User: How does a small helical binder hold a surface where hydrophobic side chains lie among charged groups and exposed backbone? The target is bacterial very short patch repair endonuclease, and the binder is a 63-residue minibinder.

Target sequence: MVDRLTPEQRHKNMQRIRNKDSDIELLLRKELWRRGLHYRKNVKHIVGCPDIAFKGLKIAVFCDSEFWHGYDWLNRKDDFKTNREFWIAKIERNMIRDQEVNELLISNGWYVLRFWGKQIKQDVSYCADMIEQAVEERRRCYIKQ

Starting binder: SKKEAQKILLELQRAVDESKGISKEVKEFLKKRLENLKKIIDKGHFTQFKVQAKFLQSKLKKQ

Predicted starting complex, target first:
């Protein structure tokens, strides 16, 4: 339960969440590497700075933290009890920014794949399968052209 | 398949329309996500649709 957390306690929870997101991203990258899928990481020159990119195929992959990106937002919005207005505004701004990033990438011909950290942790193989299928779809598309 | 994707999109549209306790701003955001999903279906990008639809379903998760 997070309904009684002080700002300081919430700040420490954010640091712990960020550390887990780093591990989850690594888990997915290791699985892709194991499959021989050639990606780029830390692609800061691409809108939204995707965690994983296949630049020649225009596939951008984001590993989204549940806390920062609005997982179960219809229910979790009410969990904030202290500094509520600040946290709601910050998370909703992130959700809007995510949509703006998606729109820009899609309009420039990119596939955008977003996975929750929980999905990756619970079933990295599924997430990698979806990325591999997207790679196959884009290769098929470019070969036909 | 396109039929399967269109069915999922309709279910998501219904869930957004029937949702309670969300702000006007969040509802408008979700509607824009649905518009993007429709464009993805029209382009035949079904793997992208499947991943994005599942991601959006998690935002709409019920208690």
């Amino acid at each position: 339960m997070v309904d009684r957390l002080t700002p300081e306690q919430r700040h420490k929870n954010m640091q712990r969440i960020r550390n887990k997101d780093s591990d989850i991203e690594l888990l997915l990258r290791k699985e892709l590497w194991r499959r021989g899928l050639h990606y780029r990481k830390n692609v800061k020159h691409i809108v939204g700075c995707p965690d994983i990119a296949f630049k020649g195929l225009k596939i951008a992959v984001f590993c989204d933290s549940e806390f920062w990106h609005g997982y179960d937002w219809l229910n979790r919005k009410d969990d904030f009890k202290t500094n509520r207005e600040f946290w709601i505004a910050k998370i909703e701004r992130n959700m809007i920014r995510d949509q703006e990033v998606n729109e820009l990438l899609i309009s420039n011909g990119w596939y955008v794949l977003r996975f929750w950290g929980k999905q990756i942790k619970q079933d990295v193989s599924y997430c990698a399968d979806m990325i591999e299928q997207a790679v196959e779809e884009r290769r098929r598309c470019y070969i036909k052209q | 398949s396109k039929k399967e994707a269109q069915k999922i999109l309709l279910e998501l549209q219904r869930a957004v329309d029937e949702s309670k306790g969300i702000s006007k701003e969040v509802k408008e955001f979700l509607k824009k996500r649905l518009e993007n999903l429709k464009k993805i279906i029209d382009k035949g990008h079904f793997t992208q649709f499947k991943v994005q639809a599942k991601f959006l379903q998690s935002k709409l998760k019920k208690q």

Model: It has to cover nonpolar surface while finding partners for the polar groups it takes out of water. Every structure and binding outcome here is predicted, and none is measured. Each variant is compared with the template, the best design so far.

User: Is binding better with alanine in place of the binder's Lys59, or not?

Model: Lys59, in helix 3, rests on the target's Trp116 and hydrogen-bonds to the backbones of His69 and Trp73. Predicted binding is not better, just unchanged. Alanine only grazes this region, and the binder's Lys61 loses a hydrogen bond to the target's Tyr71, so the lost contacts seem to bring little net benefit.

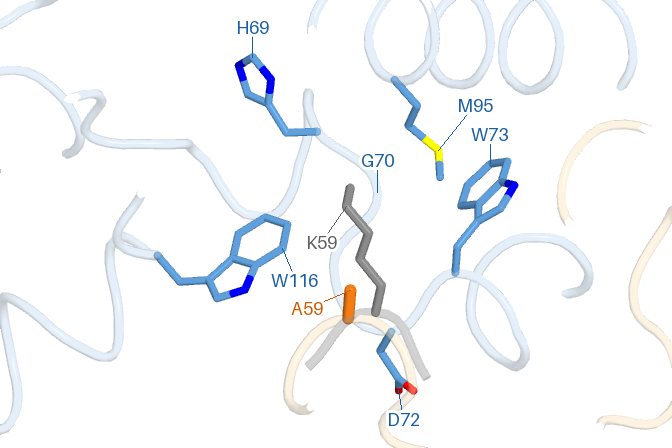
Alanine (orange) in place of Lys59 (gray), with target residues in blue, including His69, Trp73 and Trp116. These views use one predicted model apiece and draw its polar contacts as dashes; a bond that most other predictions lack is treated as absent in the text.

User: Would you expect glycine in place of Ser58 to destabilise the complex?

Model: Ser58, in helix 3, lies against the target's Tyr71 and Trp116 and shares a backbone hydrogen bond with Asp72. No, the complex is likely stabilised, and this variant becomes the template. Glycine keeps the backbone bond and gives up the packing. It usually costs helix stability, but here removing the side chain may let the backbones meet more comfortably.

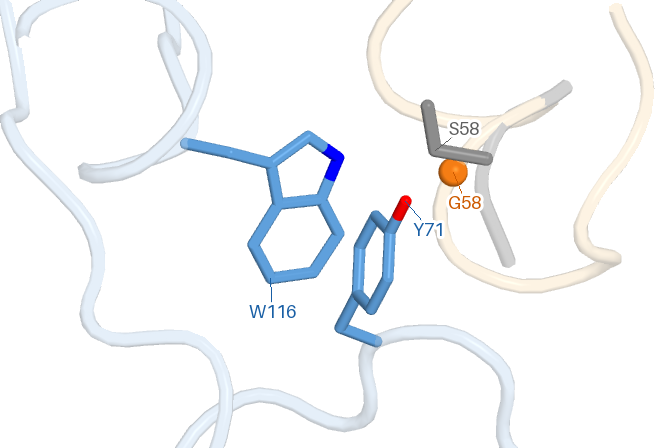
Glycine in place of Ser58, with the target's Tyr71 and Trp116.

User: Leucine in place of Thr47: good idea or bad idea for binding?

Model: Thr47, early in helix 3, sits against the target's Met130, Gln133 and Ala134 and hydrogen-bonds to Glu137. Bad idea; predicted binding drops sharply. The binder can no longer be placed reliably, so there are no new contacts to read. Leucine reaches farther than threonine and may not fit against this target helix.

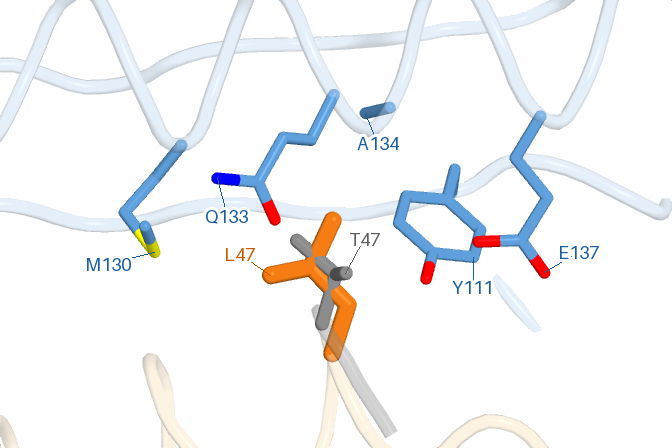
Leucine in place of Thr47, with the target's Met130, Gln133, Ala134 and Glu137.

User: Does leucine in place of Ile22 make this a weaker binder?

Model: Ile22, in a binder loop, leans on the target's Leu74. No, computed binding is unchanged. Leucine meets the same residue, suggesting that this hydrophobic contact accepts either branching pattern. The template keeps isoleucine.

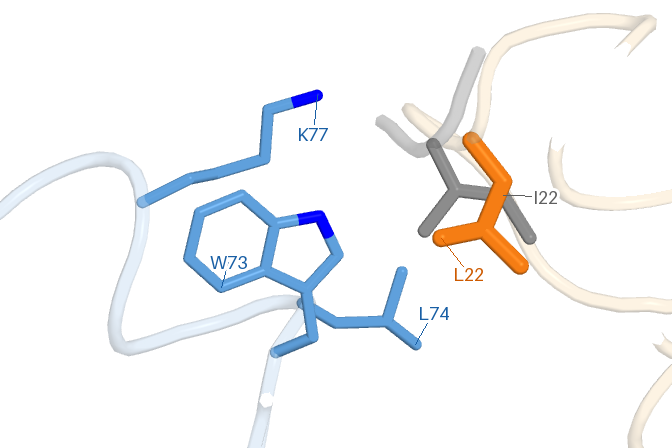
Leucine in place of Ile22, with the target's Trp73, Leu74 and Lys77.

User: Is binding gained or reduced with isoleucine in place of Lys59?

Model: Lys59 still touches the target's Trp116 and bonds to the His69 and Trp73 backbones. Binding is gained in the prediction, and the mutation is carried forward. Isoleucine loses the His69 bond, keeps the other contacts and adds the target's Met95. The binder's Lys32 and Asn36 also settle against the target's Gln99 and Ile106, respectively. Since alanine brings no gain, the benefit probably comes from added hydrophobic packing more than from removing the charge.

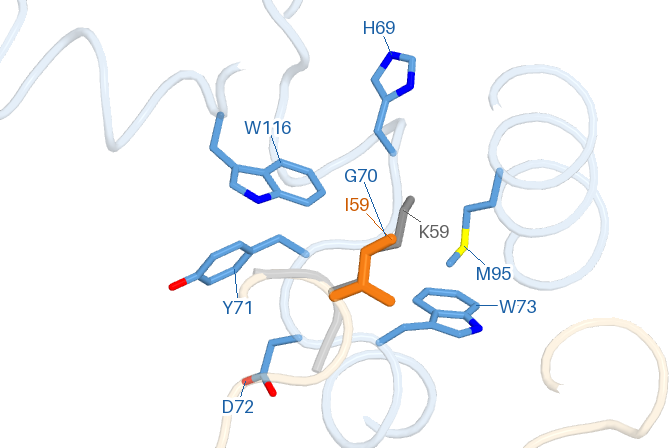
Isoleucine in place of Lys59, with the target's His69, Trp73, Met95 and Trp116.

User: Does methionine in place of Thr47 leave affinity intact?

Model: Thr47 contacts the target's Met130, Gln133 and Ala134, with a hydrogen bond to Glu137. No, predicted affinity drops. Methionine touches Met130 and Gln133 but loses Ala134 and the Glu137 bond. Taken with leucine, this suggests little room for longer side chains, with methionine's flexibility perhaps softening the penalty.

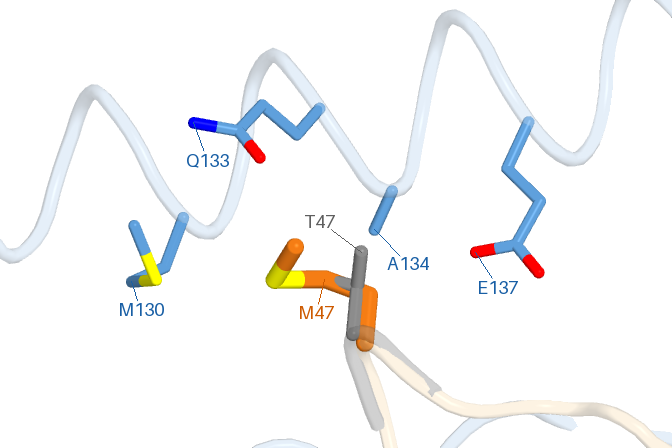
Methionine in place of Thr47, with the target's Met130, Gln133, Ala134 and Glu137.

User: Is binding better with histidine in place of Lys54, or not?

Model: Lys54, in helix 3, only brushes the target's Trp116, Gln119 and Tyr126. Not better; modelled binding is about the same. Histidine just skims Trp116 and Gln119, so probably neither side chain engages enough to matter.

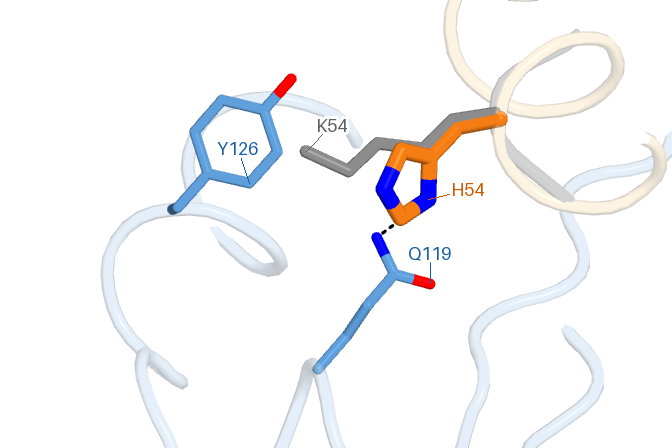
Histidine in place of Lys54, with the target's Gln119 and Tyr126.

User: Would you expect glycine in place of Leu60 to destabilise the complex?

Model: Leu60, at the end of helix 3, makes glancing contact with the target's Leu74. Yes, the complex is likely destabilised. Glycine has the same faint contact, so the interface does not explain the loss. Leucine may support the binder's own fold, which a flexible glycine could loosen.

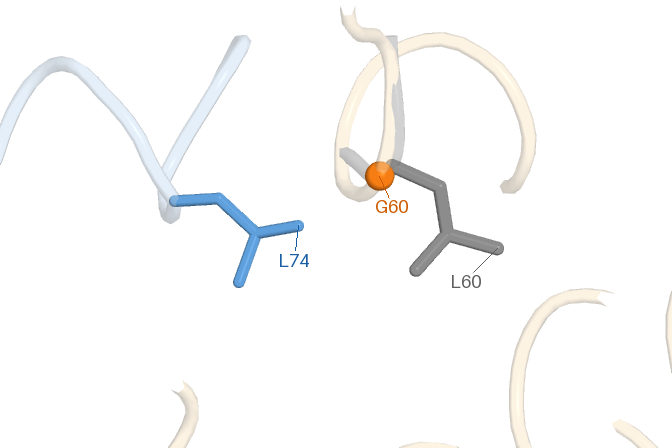
Glycine in place of Leu60, with the target's Leu74.

User: Valine in place of Thr47: good idea or bad idea?

Model: Thr47 hydrogen-bonds to the target's Glu137 while nestling against Met130, Gln133 and Ala134. Neither, really. Predicted binding holds steady, and threonine stays. Valine touches all of these residues without the side-chain hydrogen bond. It has nearly threonine's shape, so a compact side chain branched at the beta carbon appears to matter more than the hydroxyl.

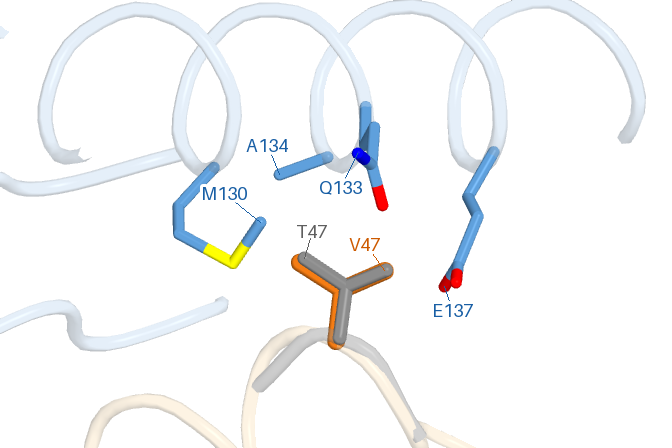
Valine in place of Thr47, with the target's Met130, Gln133, Ala134 and Glu137.

User: Does glutamine in place of Arg33 weaken the binder's hold?

Model: Arg33, in helix 2, lies on the target's Gln99, close to the like charge of Arg114. No, binding is predicted to be unchanged. Glutamine keeps the Gln99 contact and removes the repulsion, while the binder's Gln52 moves its hydrogen bond from the target's Val112 backbone to that of Arg114. The repulsion may be mild, or the changes may cancel.

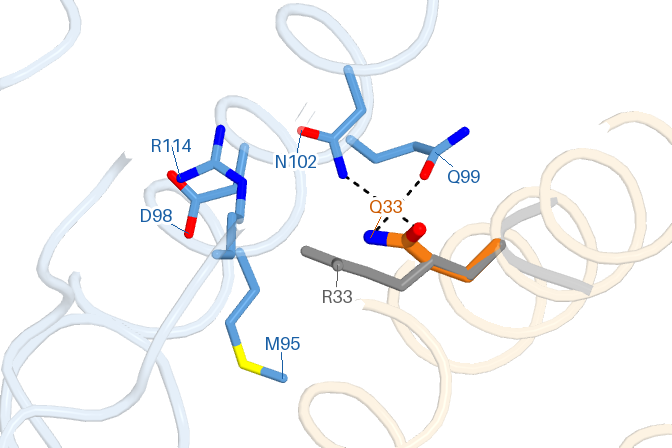
Glutamine in place of Arg33, with the target's Met95, Gln99 and Arg114.

User: Is binding gained or reduced with valine in place of Ile22?

Model: Ile22 reaches from its loop to the target's Leu74. Neither; computed binding is unchanged. The smaller valine still meets Leu74, so this spot seems to accept aliphatic side chains without demanding an exact size.

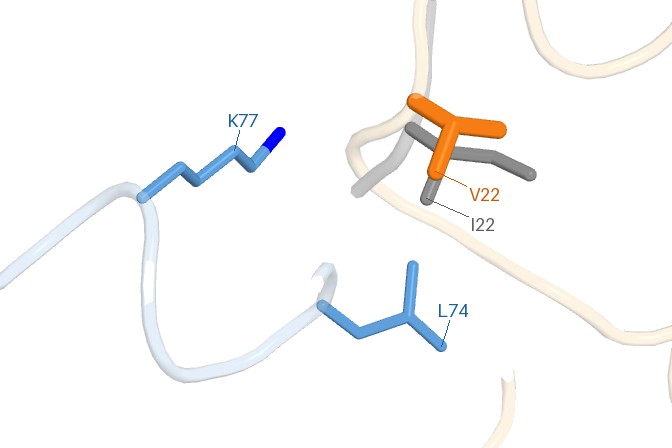
Valine in place of Ile22, with the target's Leu74 and Lys77.

User: Does tyrosine in place of Phe29 leave affinity intact?

Model: Phe29, in helix 2, covers Met95, Ile96 and Gln99 on a target helix. Yes, predicted affinity is intact. Tyrosine covers the same residues, and its hydroxyl finds no hydrogen-bond partner on the target, which may be why it adds nothing.

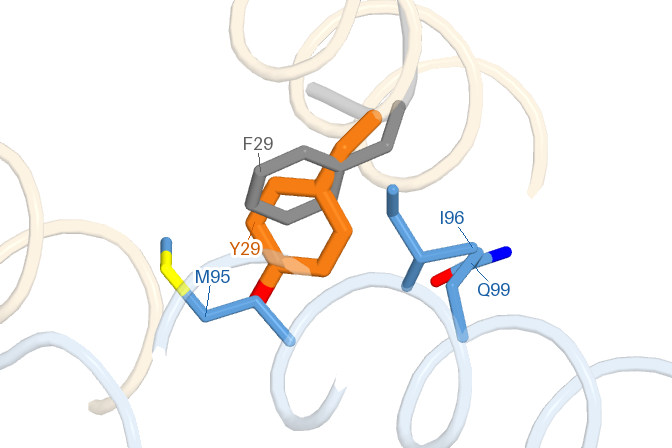
Tyrosine in place of Phe29, with the target's Met95, Ile96 and Gln99.

User: Is binding better with asparagine in place of Gln63, or not?

Model: Gln63, the binder's C-terminal residue, has no lasting contact with the target in the template. Not better; expected binding is unchanged. Asparagine finds no stable partner either, and shortening an unengaged amide presumably matters little.

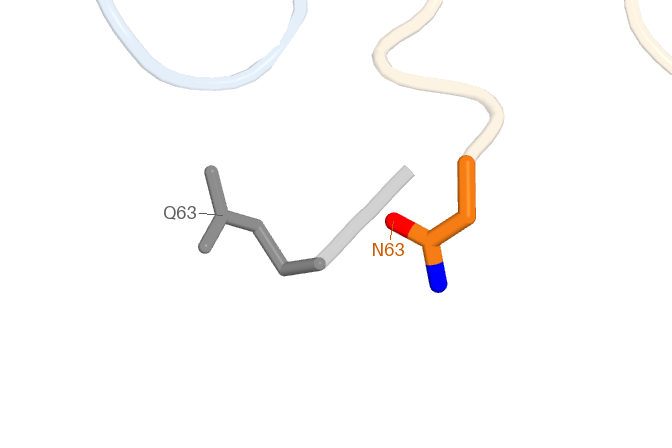
Asparagine in place of Gln63, with the old binder laid onto the new pose and no target residue near enough to draw.

User: Would you expect methionine in place of Phe29 to destabilise the complex?

Model: Phe29 sets its ring against the target's Met95, Ile96 and Gln99. No, the complex is likely stabilised, and this becomes the template. Methionine touches the same residues, and the binder's Arg33 gains a hydrogen bond to the target's Met95 backbone. A flexible chain may follow this helix surface better than the rigid ring of phenylalanine or tyrosine.

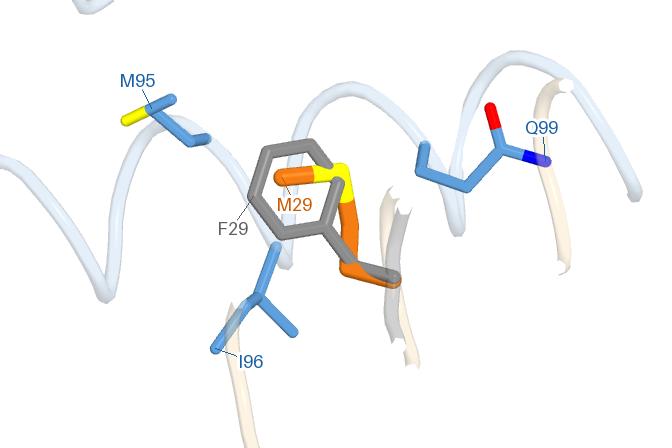
Methionine in place of Phe29, with the target's Met95, Ile96 and Gln99.

User: Tryptophan in place of Phe55: good idea or bad idea for binding?

Model: Phe55, in helix 3, sits among the target's Asp64, Arg114, Phe115 and Trp116, and its backbone hydrogen-bonds to Trp116. Bad idea; modelled binding drops. Tryptophan keeps all these contacts, so they do not account for the loss. Its larger ring system may crowd the site.

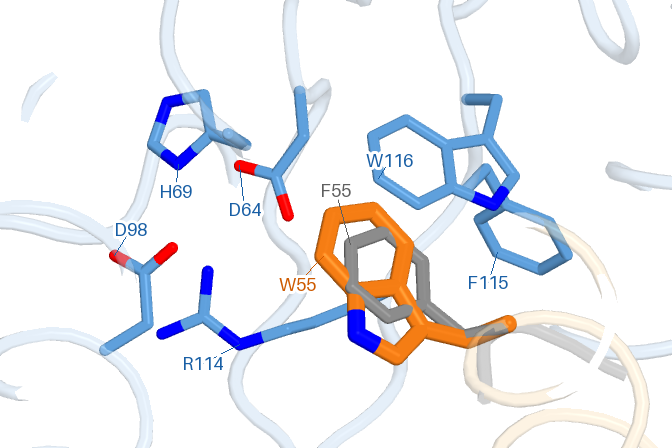
Tryptophan in place of Phe55, with the target's Asp64, Arg114, Phe115 and Trp116.

User: Does arginine in place of Lys32 make this a weaker binder?

Model: Lys32, in helix 2, rests against the target's Gln99. No, predicted binding is unchanged. Arginine keeps that contact and adds a backbone hydrogen bond to Gln99 and a salt bridge with the target's Glu103. Such pairs compete with water, which may leave little net gain.

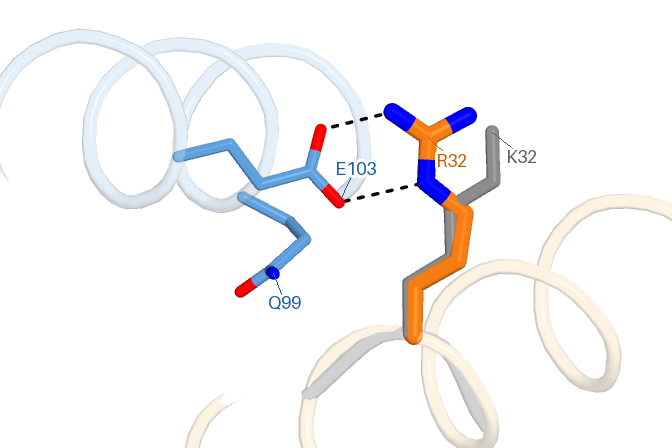
Arginine in place of Lys32, with the target's Gln99 and Glu103.

User: Is binding gained or reduced with phenylalanine in place of His45?

Model: His45, in the loop before helix 3, lies against the target's Tyr111. Neither; it is computed to stay the same. Phenylalanine also lies against Tyr111, suggesting that either ring serves, whatever its polarity.

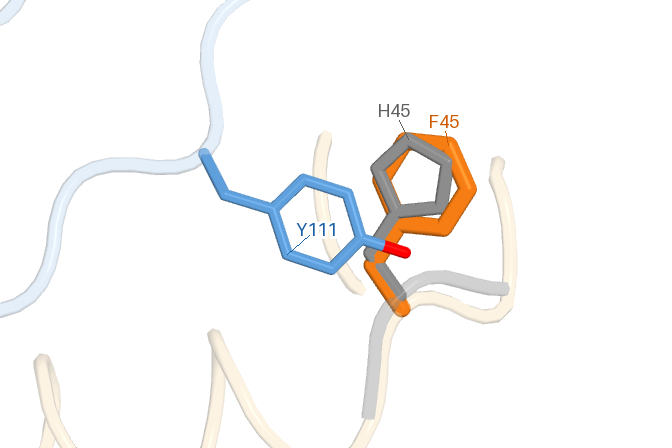
Phenylalanine in place of His45, with the target's Tyr111.

User: Does arginine in place of Lys50 leave affinity intact?

Model: Lys50, in helix 3, only skims the target's Tyr126 and Met130. Yes, affinity is expected to be intact. Arginine brushes those residues and Gln133, keeping the same charge at what appears to be a peripheral position.

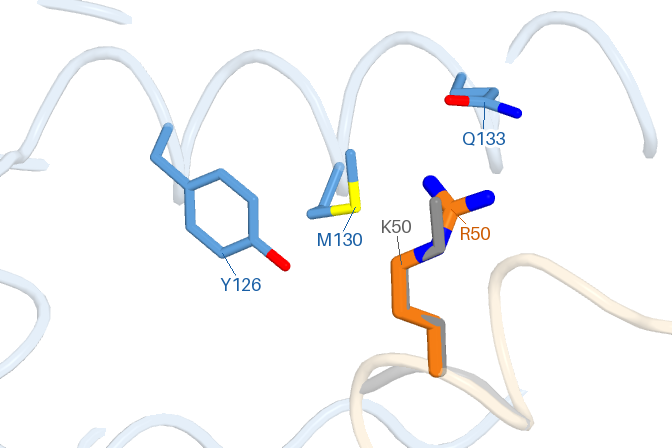
Arginine in place of Lys50, with the target's Tyr126, Met130 and Gln133.

User: Is binding better with tyrosine in place of Phe55, or not?

Model: Phe55 contacts the target's strand residues Asp64, Arg114, Phe115 and Trp116. Not better; predicted binding is unchanged. Tyrosine preserves those contacts and adds a hydrogen bond to Asp64, which may only repay the cost of stripping water from both groups. A single ring seems to fit here more easily than tryptophan's fused pair.

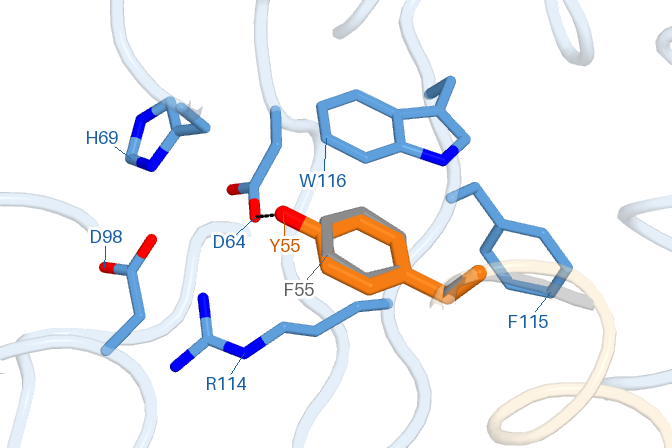
Tyrosine in place of Phe55, with the target's Asp64, Arg114, Phe115 and Trp116.

User: Which design comes out best overall?

Model: The best has methionine in place of Phe29, glycine in place of Ser58 and isoleucine in place of Lys59. It is predicted to bind far better than the starting design, and its interface is modelled with confidence.

Final binder: SKKEAQKILLELQRAVDESKGISKEVKEMLKKRLENLKKIIDKGHFTQFKVQAKFLQGILKKQ

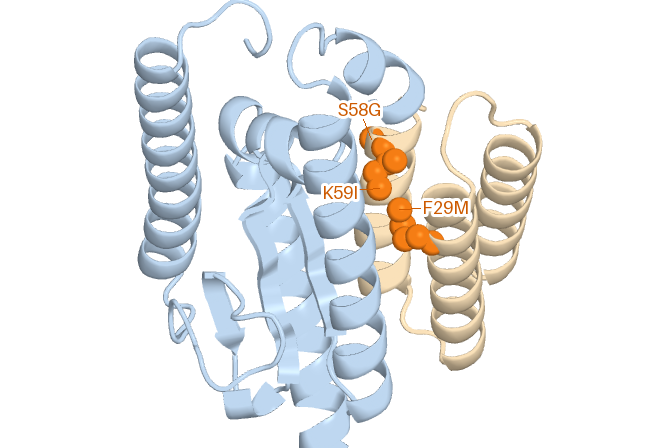
The whole final complex, with the target pale blue, the binder pale orange and the side chains that differ from the start as orange spheres.

User: What does this target want from a binder?

Model: The predictions favor an interface built on the binder's helix 3. That means compact threonine or valine at position 47 against the target's Met130 and Ala134, and phenylalanine or tyrosine at 55 beside Trp116. Glycine suits 58, where the backbone pairs with the target's Asp72, and isoleucine at 59 spans the target's Met95 and Trp116. The binder's Gln48 and Gln52 bond to the target's Val112 backbone, and its Val51 covers the target's Leu113, Phe115 and Met130, though no variant tests these positions.

Outside that helix, they favor flexible methionine at binder position 29 against the target's Met95 and Ile96, and accept isoleucine, leucine or valine at 22 against Leu74. They disfavor the longer leucine or methionine at 47, tryptophan at 55 and glycine at 60. An added salt bridge at 32 or hydrogen bond at 55 brings no predicted gain, so fitting size and shape looks more useful here than adding polar contacts.